User: What surface does this nanobody cover on its target, a PASTA domain-containing protein from Amycolatopsis mediterranei?

Target: MTTVIVTAFAIGIFSRNLPPIGEQILRPMPNVVSRDAADAISELNRLGFTVSQLKQVPGPGKPGSVAVEDPSAGTMAVVGQPVTLSVFK

Starting nanobody: EVQLVESGGGLVQPGGSLRLSCAASGVTSSTYAMGWFRQAPGKGREFVATHVTLLGRERTNYADSVKGRFTISRDNAGNSVYLQMNSLRAEDTAVYYCLFQDLGVGRNTRIITYWGQGTQVTVSS

Backbone model:
């Protein structure tokens, strides 16, 4: 049984412009809370992240905007690790 | 199952243009991310461009190295994405991979990323 998005993480590890052995690129998570979810996903893609889970949650925010990002903004995250966005319904 | 078919690669001189195509079949969602990554010999796979369609909204983004020269777009049916590459440079030489994710808004499930087999772009005098 193969999980394609997890495999993309492994590819990123081996394909970086850094020395060929074992290094990962760490980048701070951008702050996408309250932004439009499509905009948030496109910005994450630009930084090399892909979203691994997208949830809809109830709450007071504008429908379609990001309520929570995990890892949280500013967290040093490995490019390719799981990223979850919760989006107001 | 989603399948991706890439086309449009080739050999071109510096300053030239190419248009890459990626056709997705088996798509059952109107909410998705599609895009392009590339990998040059001896280097890591890097982001090129993305097109996100979510809840009737569309967003695009580009790597800084290609902004202003490359344009991502989709056809009217929404199942194909294109990369128009203008003002090509030697450093754009790479295998270009199409990416597709069904975003599945409202599902509490893992998002699967699909990759194409790649198409070679060579920019050389």
């Amino acid at each position: 049984m193969t999980t394609v998005i997890v495999t993309a993480f492994a590819i990123g590890i081996f394909s970086r412009n850094l020395p060929p052995i074992g290094e990962q690129i760490l980048r701070p998570m951008p702050n996408v809370v309250s932004r439009d979810a499509a905009d948030a996903i496109s910005e994450l893609n630009r930084l090399g992240f892909t979203v691994s889970q997208l949830k809809q949650v109830p709450g007071p925010g504008k429908p379609g905007s990001v309520a929570v990002e995990d890892p949280s903004a500013g967290t040093m995250a490995v490019v390719g690790q799981p990223v979850t966005l919760s989006v107001f319904k | 199952e989603v399948q991706l078919v890439e086309s449009g690669g080739g050999l071109v001189q510096p300053g030239g243009s190419l248009r890459l195509s990626c056709a997705a079949s088996g798509v059952t969602s109107s909410t998705y991310a599609m895009g392009w990554f590339r990998q040059a010999p001896g280097k890591g796979r890097e982001f090129v461009a993305t097109h996100v369609t979510l809840l009737g909204r569309e967003r695009t983004n580009y790597a800084d190295s290609v902004k202003g020269r490359f344009t991502i777009s989709r056809d009217n049916a929404g199942n194909s994405v294109y990369l128009q590459m203008n003002s090509l440079r030697a450093e754009d030489t790479a295998v270009y991979y199409c990416l597709f994710q069904d975003l599945g808004v409202g599902r509490n499930t893992r998002i699967i990323t699909y990759w194409g087999q790649g198409t070679q772009v060579t920019v050389s005098s």

Expert: It covers one face of a helix and the loop and strand that follow. All structures and effects on binding described here are computed predictions rather than measurements. Numbering runs sequentially along each chain, with no antibody scheme.

On the target's helix, binder T50, V52 and L54 of CDR2 lie against A37, A38, I41, S42 and N45, while framework residues F47 and N61 reach target R46. Binder R57 and R59 form salt bridges with target D36. From CDR3, L103 meets target I41, and Q101, V105 and I111 follow the target's loop and strand from V51 to Q56.

User: What happens with G104V in CDR3?

Expert: It outperforms the starting nanobody in silico and becomes the working design. Glycine has no stable contact, and valine only grazes target L54. The binder shifts, however, bringing its L103 and V105 against target L54 while its I111 leaves target V51. Valine restricts the backbone more than glycine, so the gain may come from how it positions its neighbours.

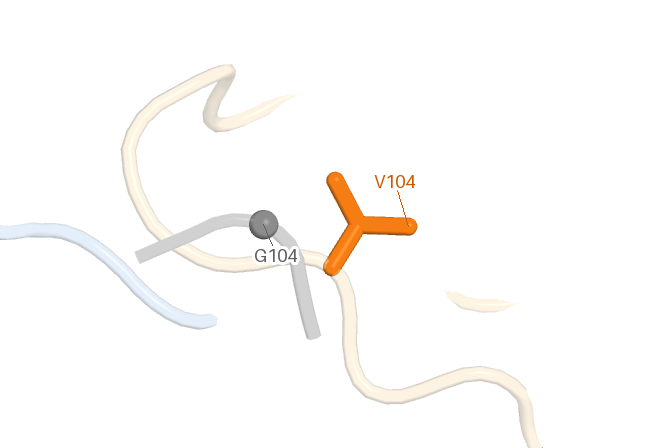
G104V is shown with the old side chain gray and the new one orange, with no target residue, otherwise blue, near enough to draw. Dashes in these pictures mark polar contacts in a single prediction; the text goes by what most predictions agree on, which may be fewer bonds.

User: How about Y114Q, at the end of CDR3?

Expert: The prediction is about level with the working design, so Y114 stays. Tyrosine brushes target R16, and glutamine makes no lasting contact. The ring seems to contribute little to the interface.

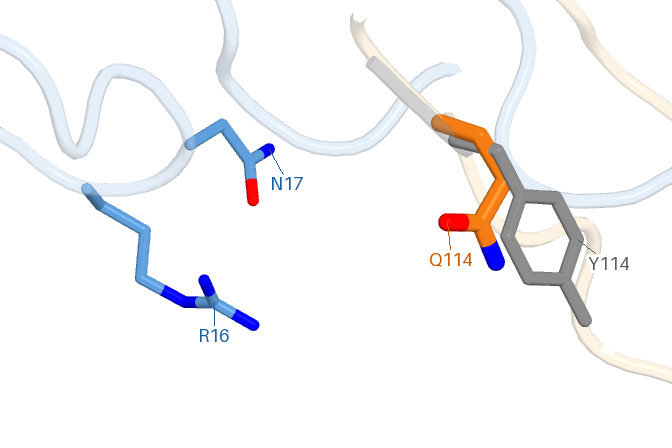
Y114Q is shown with target R16 and N17.

User: And L54R in the binder's CDR2?

Expert: This design underperforms by a wide margin in silico. Leucine rests against target A37 and L54, whereas the arginine variant cannot be placed reliably on the target. A long, charged side chain probably suits this nonpolar patch poorly.

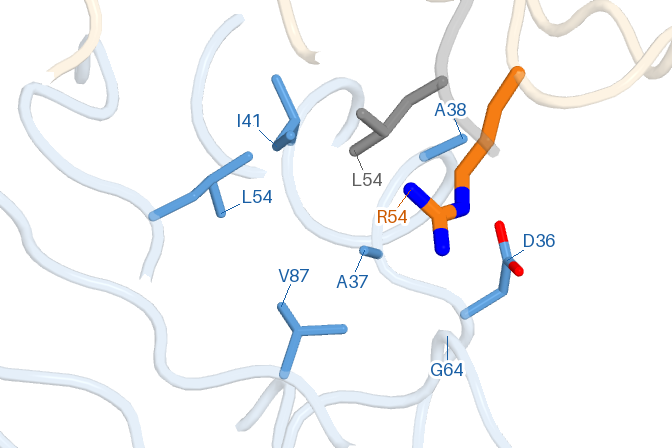
Binder L54R appears among target residues including A37, A38, I41 and L54.

User: What does L103N do in CDR3?

Expert: It heavily underperforms the working design in silico. Leucine spans target I41 on the helix and L54 on the strand, and with asparagine no dependable binding arrangement emerges. A shorter, polar amide is presumably a poor replacement between those hydrophobic side chains.

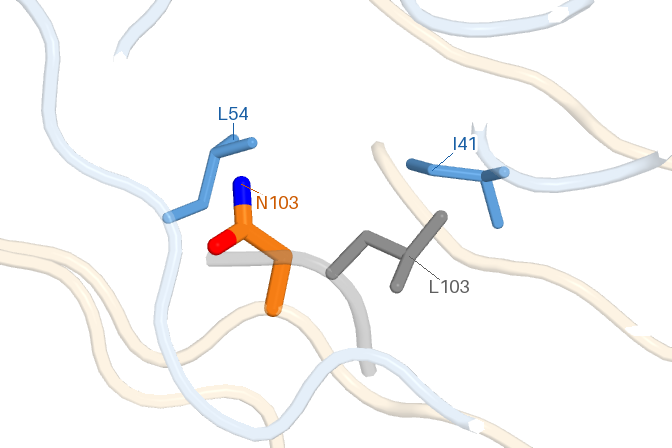
L103N is drawn beside target I41 and L54.

User: How does V105F, further along that loop, fare?

Expert: It outperforms in silico, making G104V/V105F the working design. Valine contacts target L54 and Q56. Phenylalanine keeps those and also reaches target K55 and V87. The broad ring likely helps by covering more of the strand surface, where even lysine and glutamine offer nonpolar carbon atoms.

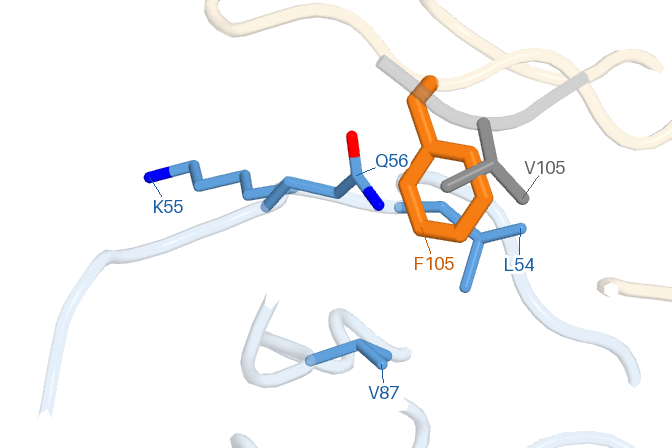
V105F is shown with target L54, K55, Q56 and V87.

User: What if that ring gains a hydroxyl, with F105Y?

Expert: Tyrosine underperforms phenylalanine in silico, and F105 is kept. Both lie against target L54, K55, Q56 and V87, so the contacts do not explain the difference. One possibility is that the hydroxyl loses water without finding a hydrogen-bond partner.

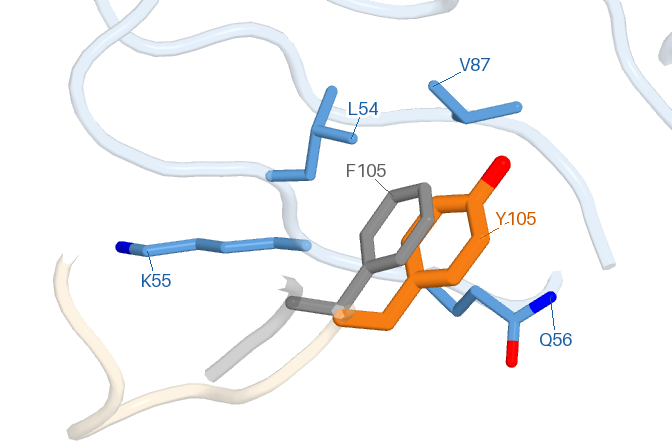
F105Y appears with target L54, K55, Q56 and V87.

User: What comes of L103I?

Expert: In silico it underperforms badly. Leucine's fit against target I41 and L54 gives way to a complex too uncertain to interpret. Isoleucine has the same size and is also hydrophobic, but it branches nearer the backbone, which suggests that shape matters here.

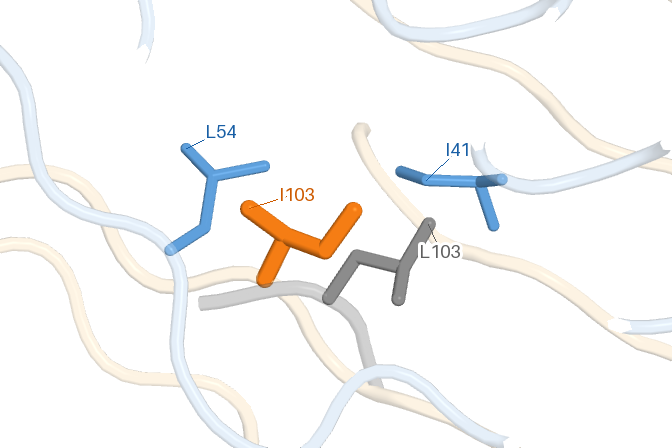
L103I is shown next to target I41 and L54.

User: And R110L in CDR3?

Expert: It roughly matches the working design in silico and is not carried forward. Arginine skims target S52, while leucine lies against target F14. Binder I112 also picks up target F14 and R16, and binder R57 settles against target D36. These added contacts bring no clear predicted benefit.

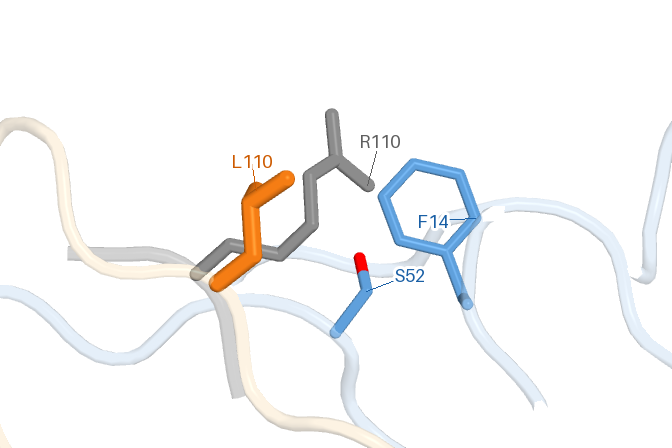
R110L is drawn with target F14 and S52.

User: How does V52I in CDR2 compare?

Expert: It underperforms in silico. Both side chains sit on target A38, I41 and S42. The variant even adds contacts, from binder L54 to target A38, a salt bridge from binder R59 to target D39, and a hydrogen bond from binder N61 to target S42. These leave the loss unexplained, though the extra carbon may crowd a snug site.

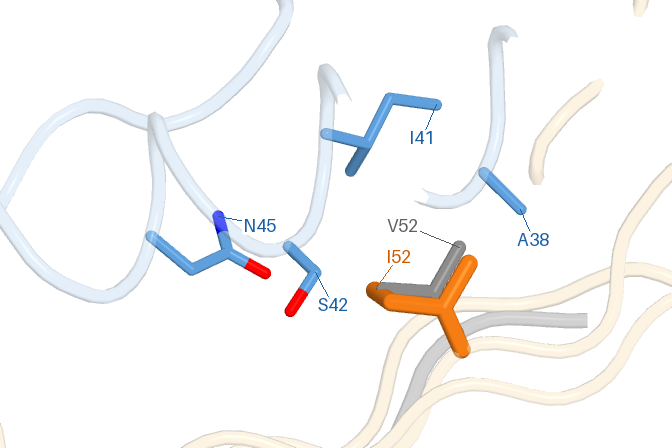
V52I is shown with target A38, I41, S42 and N45.

User: What about T50N in the binder's CDR2?

Expert: The substitution underperforms in silico, so threonine remains. Threonine nestles against target S42 and N45 and hydrogen-bonds to N45. Asparagine also bonds to N45 and adds bonds to the side chain and backbone of S42, but loses the packing against N45. Since interface hydrogen bonds replace bonds to water, they may not repay a poorer fit.

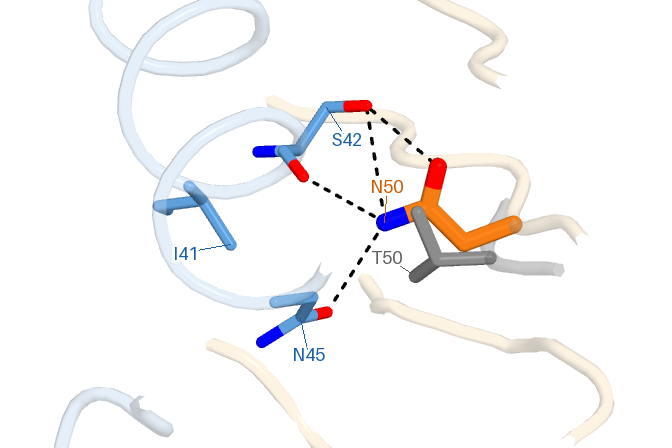
Binder T50N appears beside target I41, S42 and N45.

User: What does reversing a CDR3 charge with R107E do?

Expert: The computed outcome is essentially unchanged, and R107 stays. Either residue hydrogen-bonds through its backbone to target Q53. Glutamate also leans on target K55 and forms a salt bridge with it, but the cost of taking both charges partly out of water may cancel the attraction.

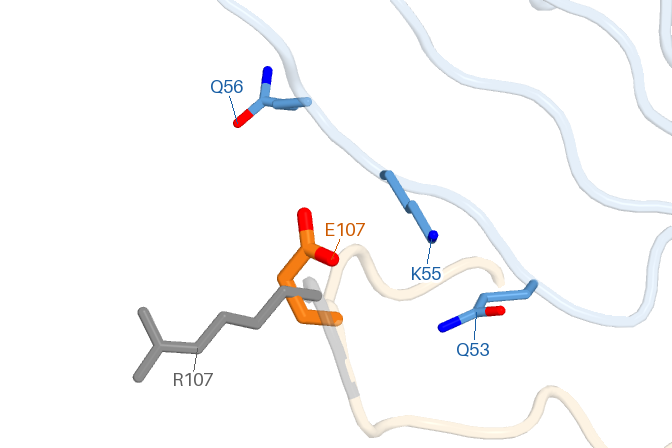
R107E is shown with target Q53, K55 and Q56.

User: And V52W, back in CDR2?

Expert: Tryptophan underperforms severely in silico. Valine's seat on target A38, I41 and S42 is replaced by no trustworthy placement of the binder. Together with V52I, this suggests little spare room against the helix, with a greater penalty for greater bulk.

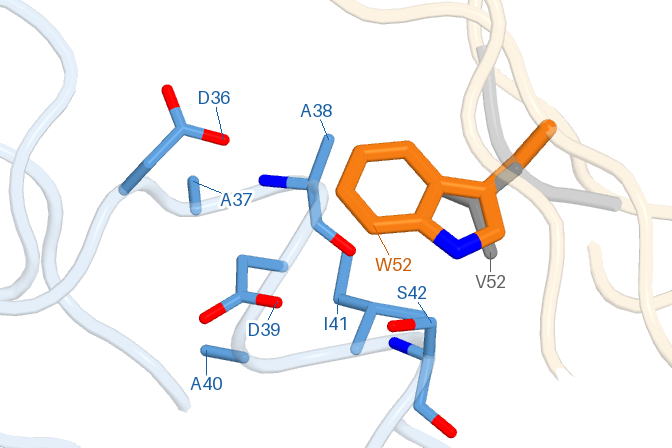
V52W is laid onto the earlier design's pose, with target residues D36 through S42.

User: How does the binder fare with T50P?

Expert: It underperforms by a large amount in silico. Proline keeps none of threonine's contacts with target S42 and N45, and the binder moves. Its R59 loses the salt bridge to target D36, and its L103 comes off target I41. Binder R57 also leaves the like-charged target K62, evidently without making up the loss. Proline lacks both a hydroxyl and a backbone NH, so it may distort CDR2 as well as remove a hydrogen bond.

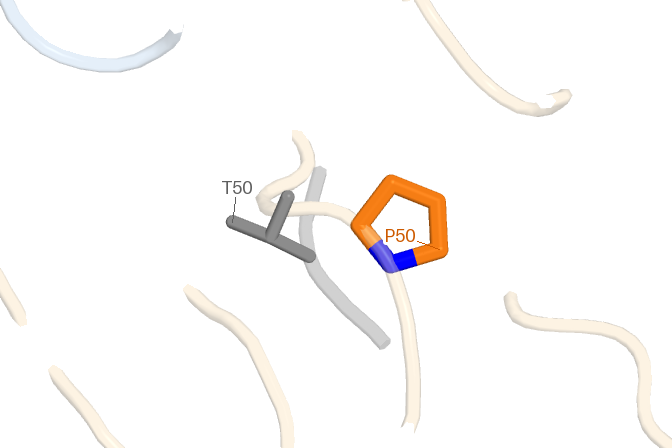
Binder T50P is shown with the old binder laid onto the new pose and no target residue near enough to draw.

User: What is the result of L103H?

Expert: Histidine greatly underperforms leucine in silico. The link across target I41 and L54 gives way to an uncertain complex. A flat, polar ring probably cannot reproduce leucine's fit, and the asparagine and isoleucine designs support a need for both its shape and its nonpolar character.

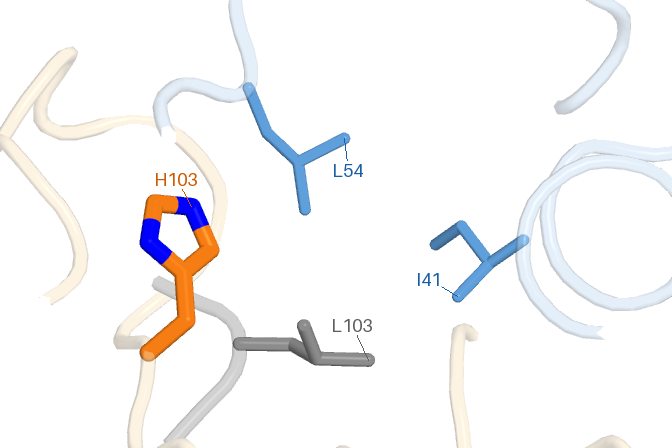
L103H is drawn with target I41 and L54.

User: What about Q101E in CDR3?

Expert: This design underperforms sharply in silico. Glutamine touches target T50 and hydrogen-bonds to the backbone of target V51. Glutamate is modelled doing the same and bonding to target N45 too, while binder I111 regains target V51, so the contacts do not account for the drop. Placing a negative charge beside the target's backbone, without the amide's hydrogen-bond donor, may be costly.

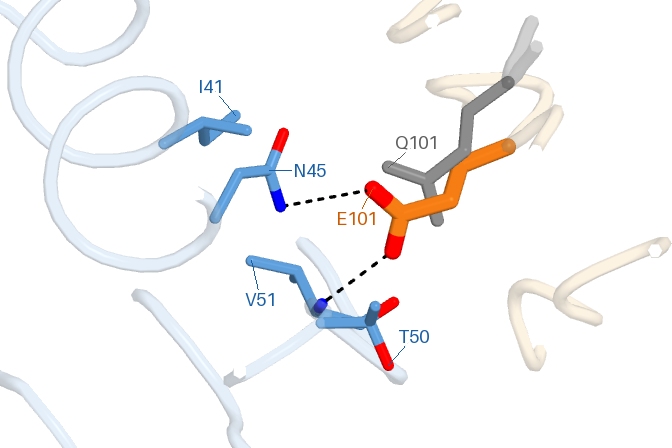
Q101E appears with target I41, N45, T50 and V51.

User: And L99V, at the base of CDR3?

Expert: It performs about as well as the working design in silico, which keeps L99. Leucine has only a glancing contact with target T50, and valine has no persistent one. That contact appears dispensable.

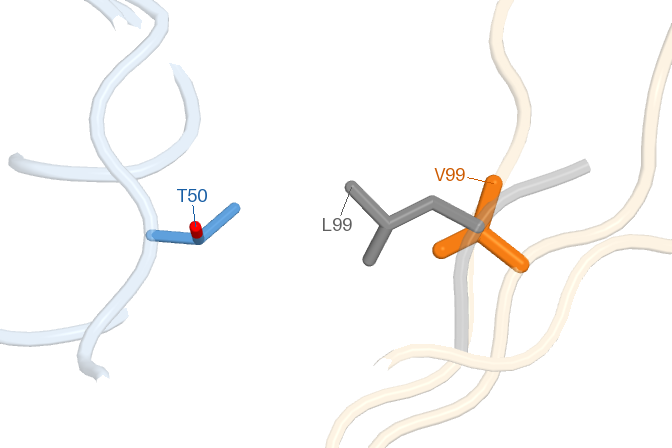
L99V is shown with target T50.

User: What does A33S do in CDR1?

Expert: It makes no appreciable difference in silico, and alanine is retained. Alanine just reaches target N45, and serine hydrogen-bonds to it. That asparagine already has a partner in binder T50, so another may be worth little.

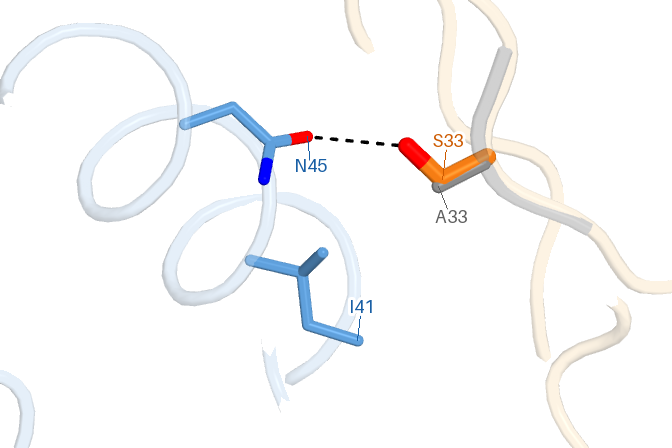
A33S is drawn beside target I41 and N45.

User: How does T113E in CDR3 turn out?

Expert: It outperforms in silico, and the working design becomes G104V/V105F/T113E. Threonine makes only faint contact with target N17 and T50, while glutamate lies against target T50 and hydrogen-bonds to it. No salt bridge appears, so the gain plausibly comes from a longer side chain reaching a polar partner on the loop.

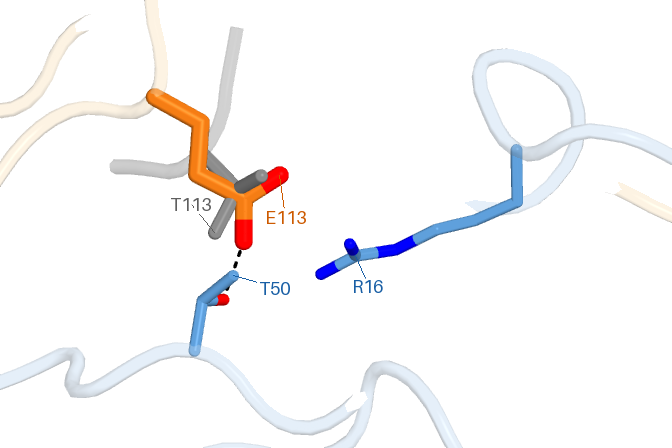
T113E is shown with target R16 and T50.

User: And I111V in the same loop?

Expert: Valine underperforms by a wide margin in silico, so I111 stays. Both residues make a backbone-to-backbone hydrogen bond with target S52 and lie along target S52, Q53 and L54, and binder Q101 gains contact with target T50. Nothing in those contacts explains so large a loss. Isoleucine's extra carbon may fill space that valine leaves open.

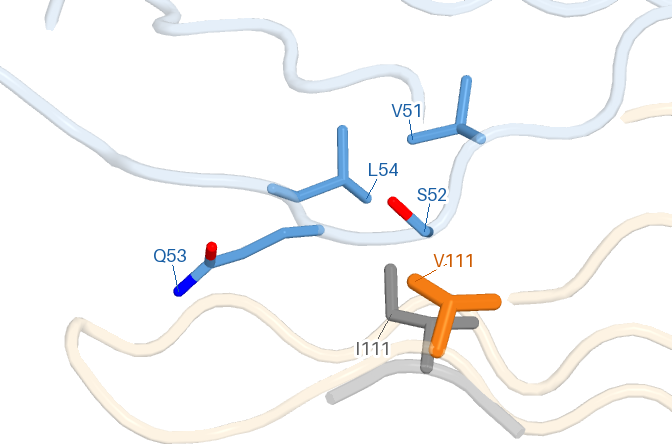
I111V appears with target V51, S52, Q53 and L54.

User: Which design is best overall?

Expert: G104V/V105F/T113E, which far outperforms the starting nanobody in silico and has a confidently predicted interface.

Its sequence is: EVQLVESGGGLVQPGGSLRLSCAASGVTSSTYAMGWFRQAPGKGREFVATHVTLLGRERTNYADSVKGRFTISRDNAGNSVYLQMNSLRAEDTAVYYCLFQDLVFGRNTRIIEYWGQGTQVTVSS

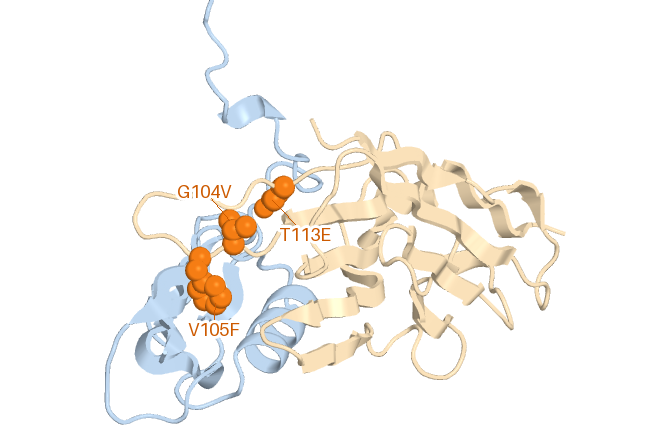
The whole final complex shows the target in pale blue and the binder in pale orange, with the G104V/V105F/T113E side chains as orange spheres.

User: What does this target want from a binder?

Expert: The predictions favor closely fitted nonpolar side chains across the helix and strand. Binder V52 sits on target A38, I41 and S42, binder L54 on target A37, and binder L103 between target I41 and L54. Along the strand, they favor phenylalanine at binder position 105 and isoleucine at 111, with valine at 104 perhaps setting the loop's shape.

Around that core, they favor particular polar partners: binder T50 for target N45, a neutral Q101 for the backbone of target V51, and E113 for target T50. The modelled interface also includes salt bridges from binder R57 and R59 to target D36, framework contacts from F47 and N61, and backbone hydrogen bonds from binder G106, R107 and I111 to the target's S52 to L54 stretch, though no substitution isolates their value.

The substitutions at binder positions 33, 99, 107, 110 and 114 change little, even when they add a hydrogen bond or salt bridge. The predictions argue against extra bulk at binder position 52, arginine at 54, a negative charge at 101, asparagine or proline at 50, and polar residues at 103. Even swaps as mild as L103I, F105Y and I111V are disfavored, so the core appears to need the exact side chain and not merely a similar one.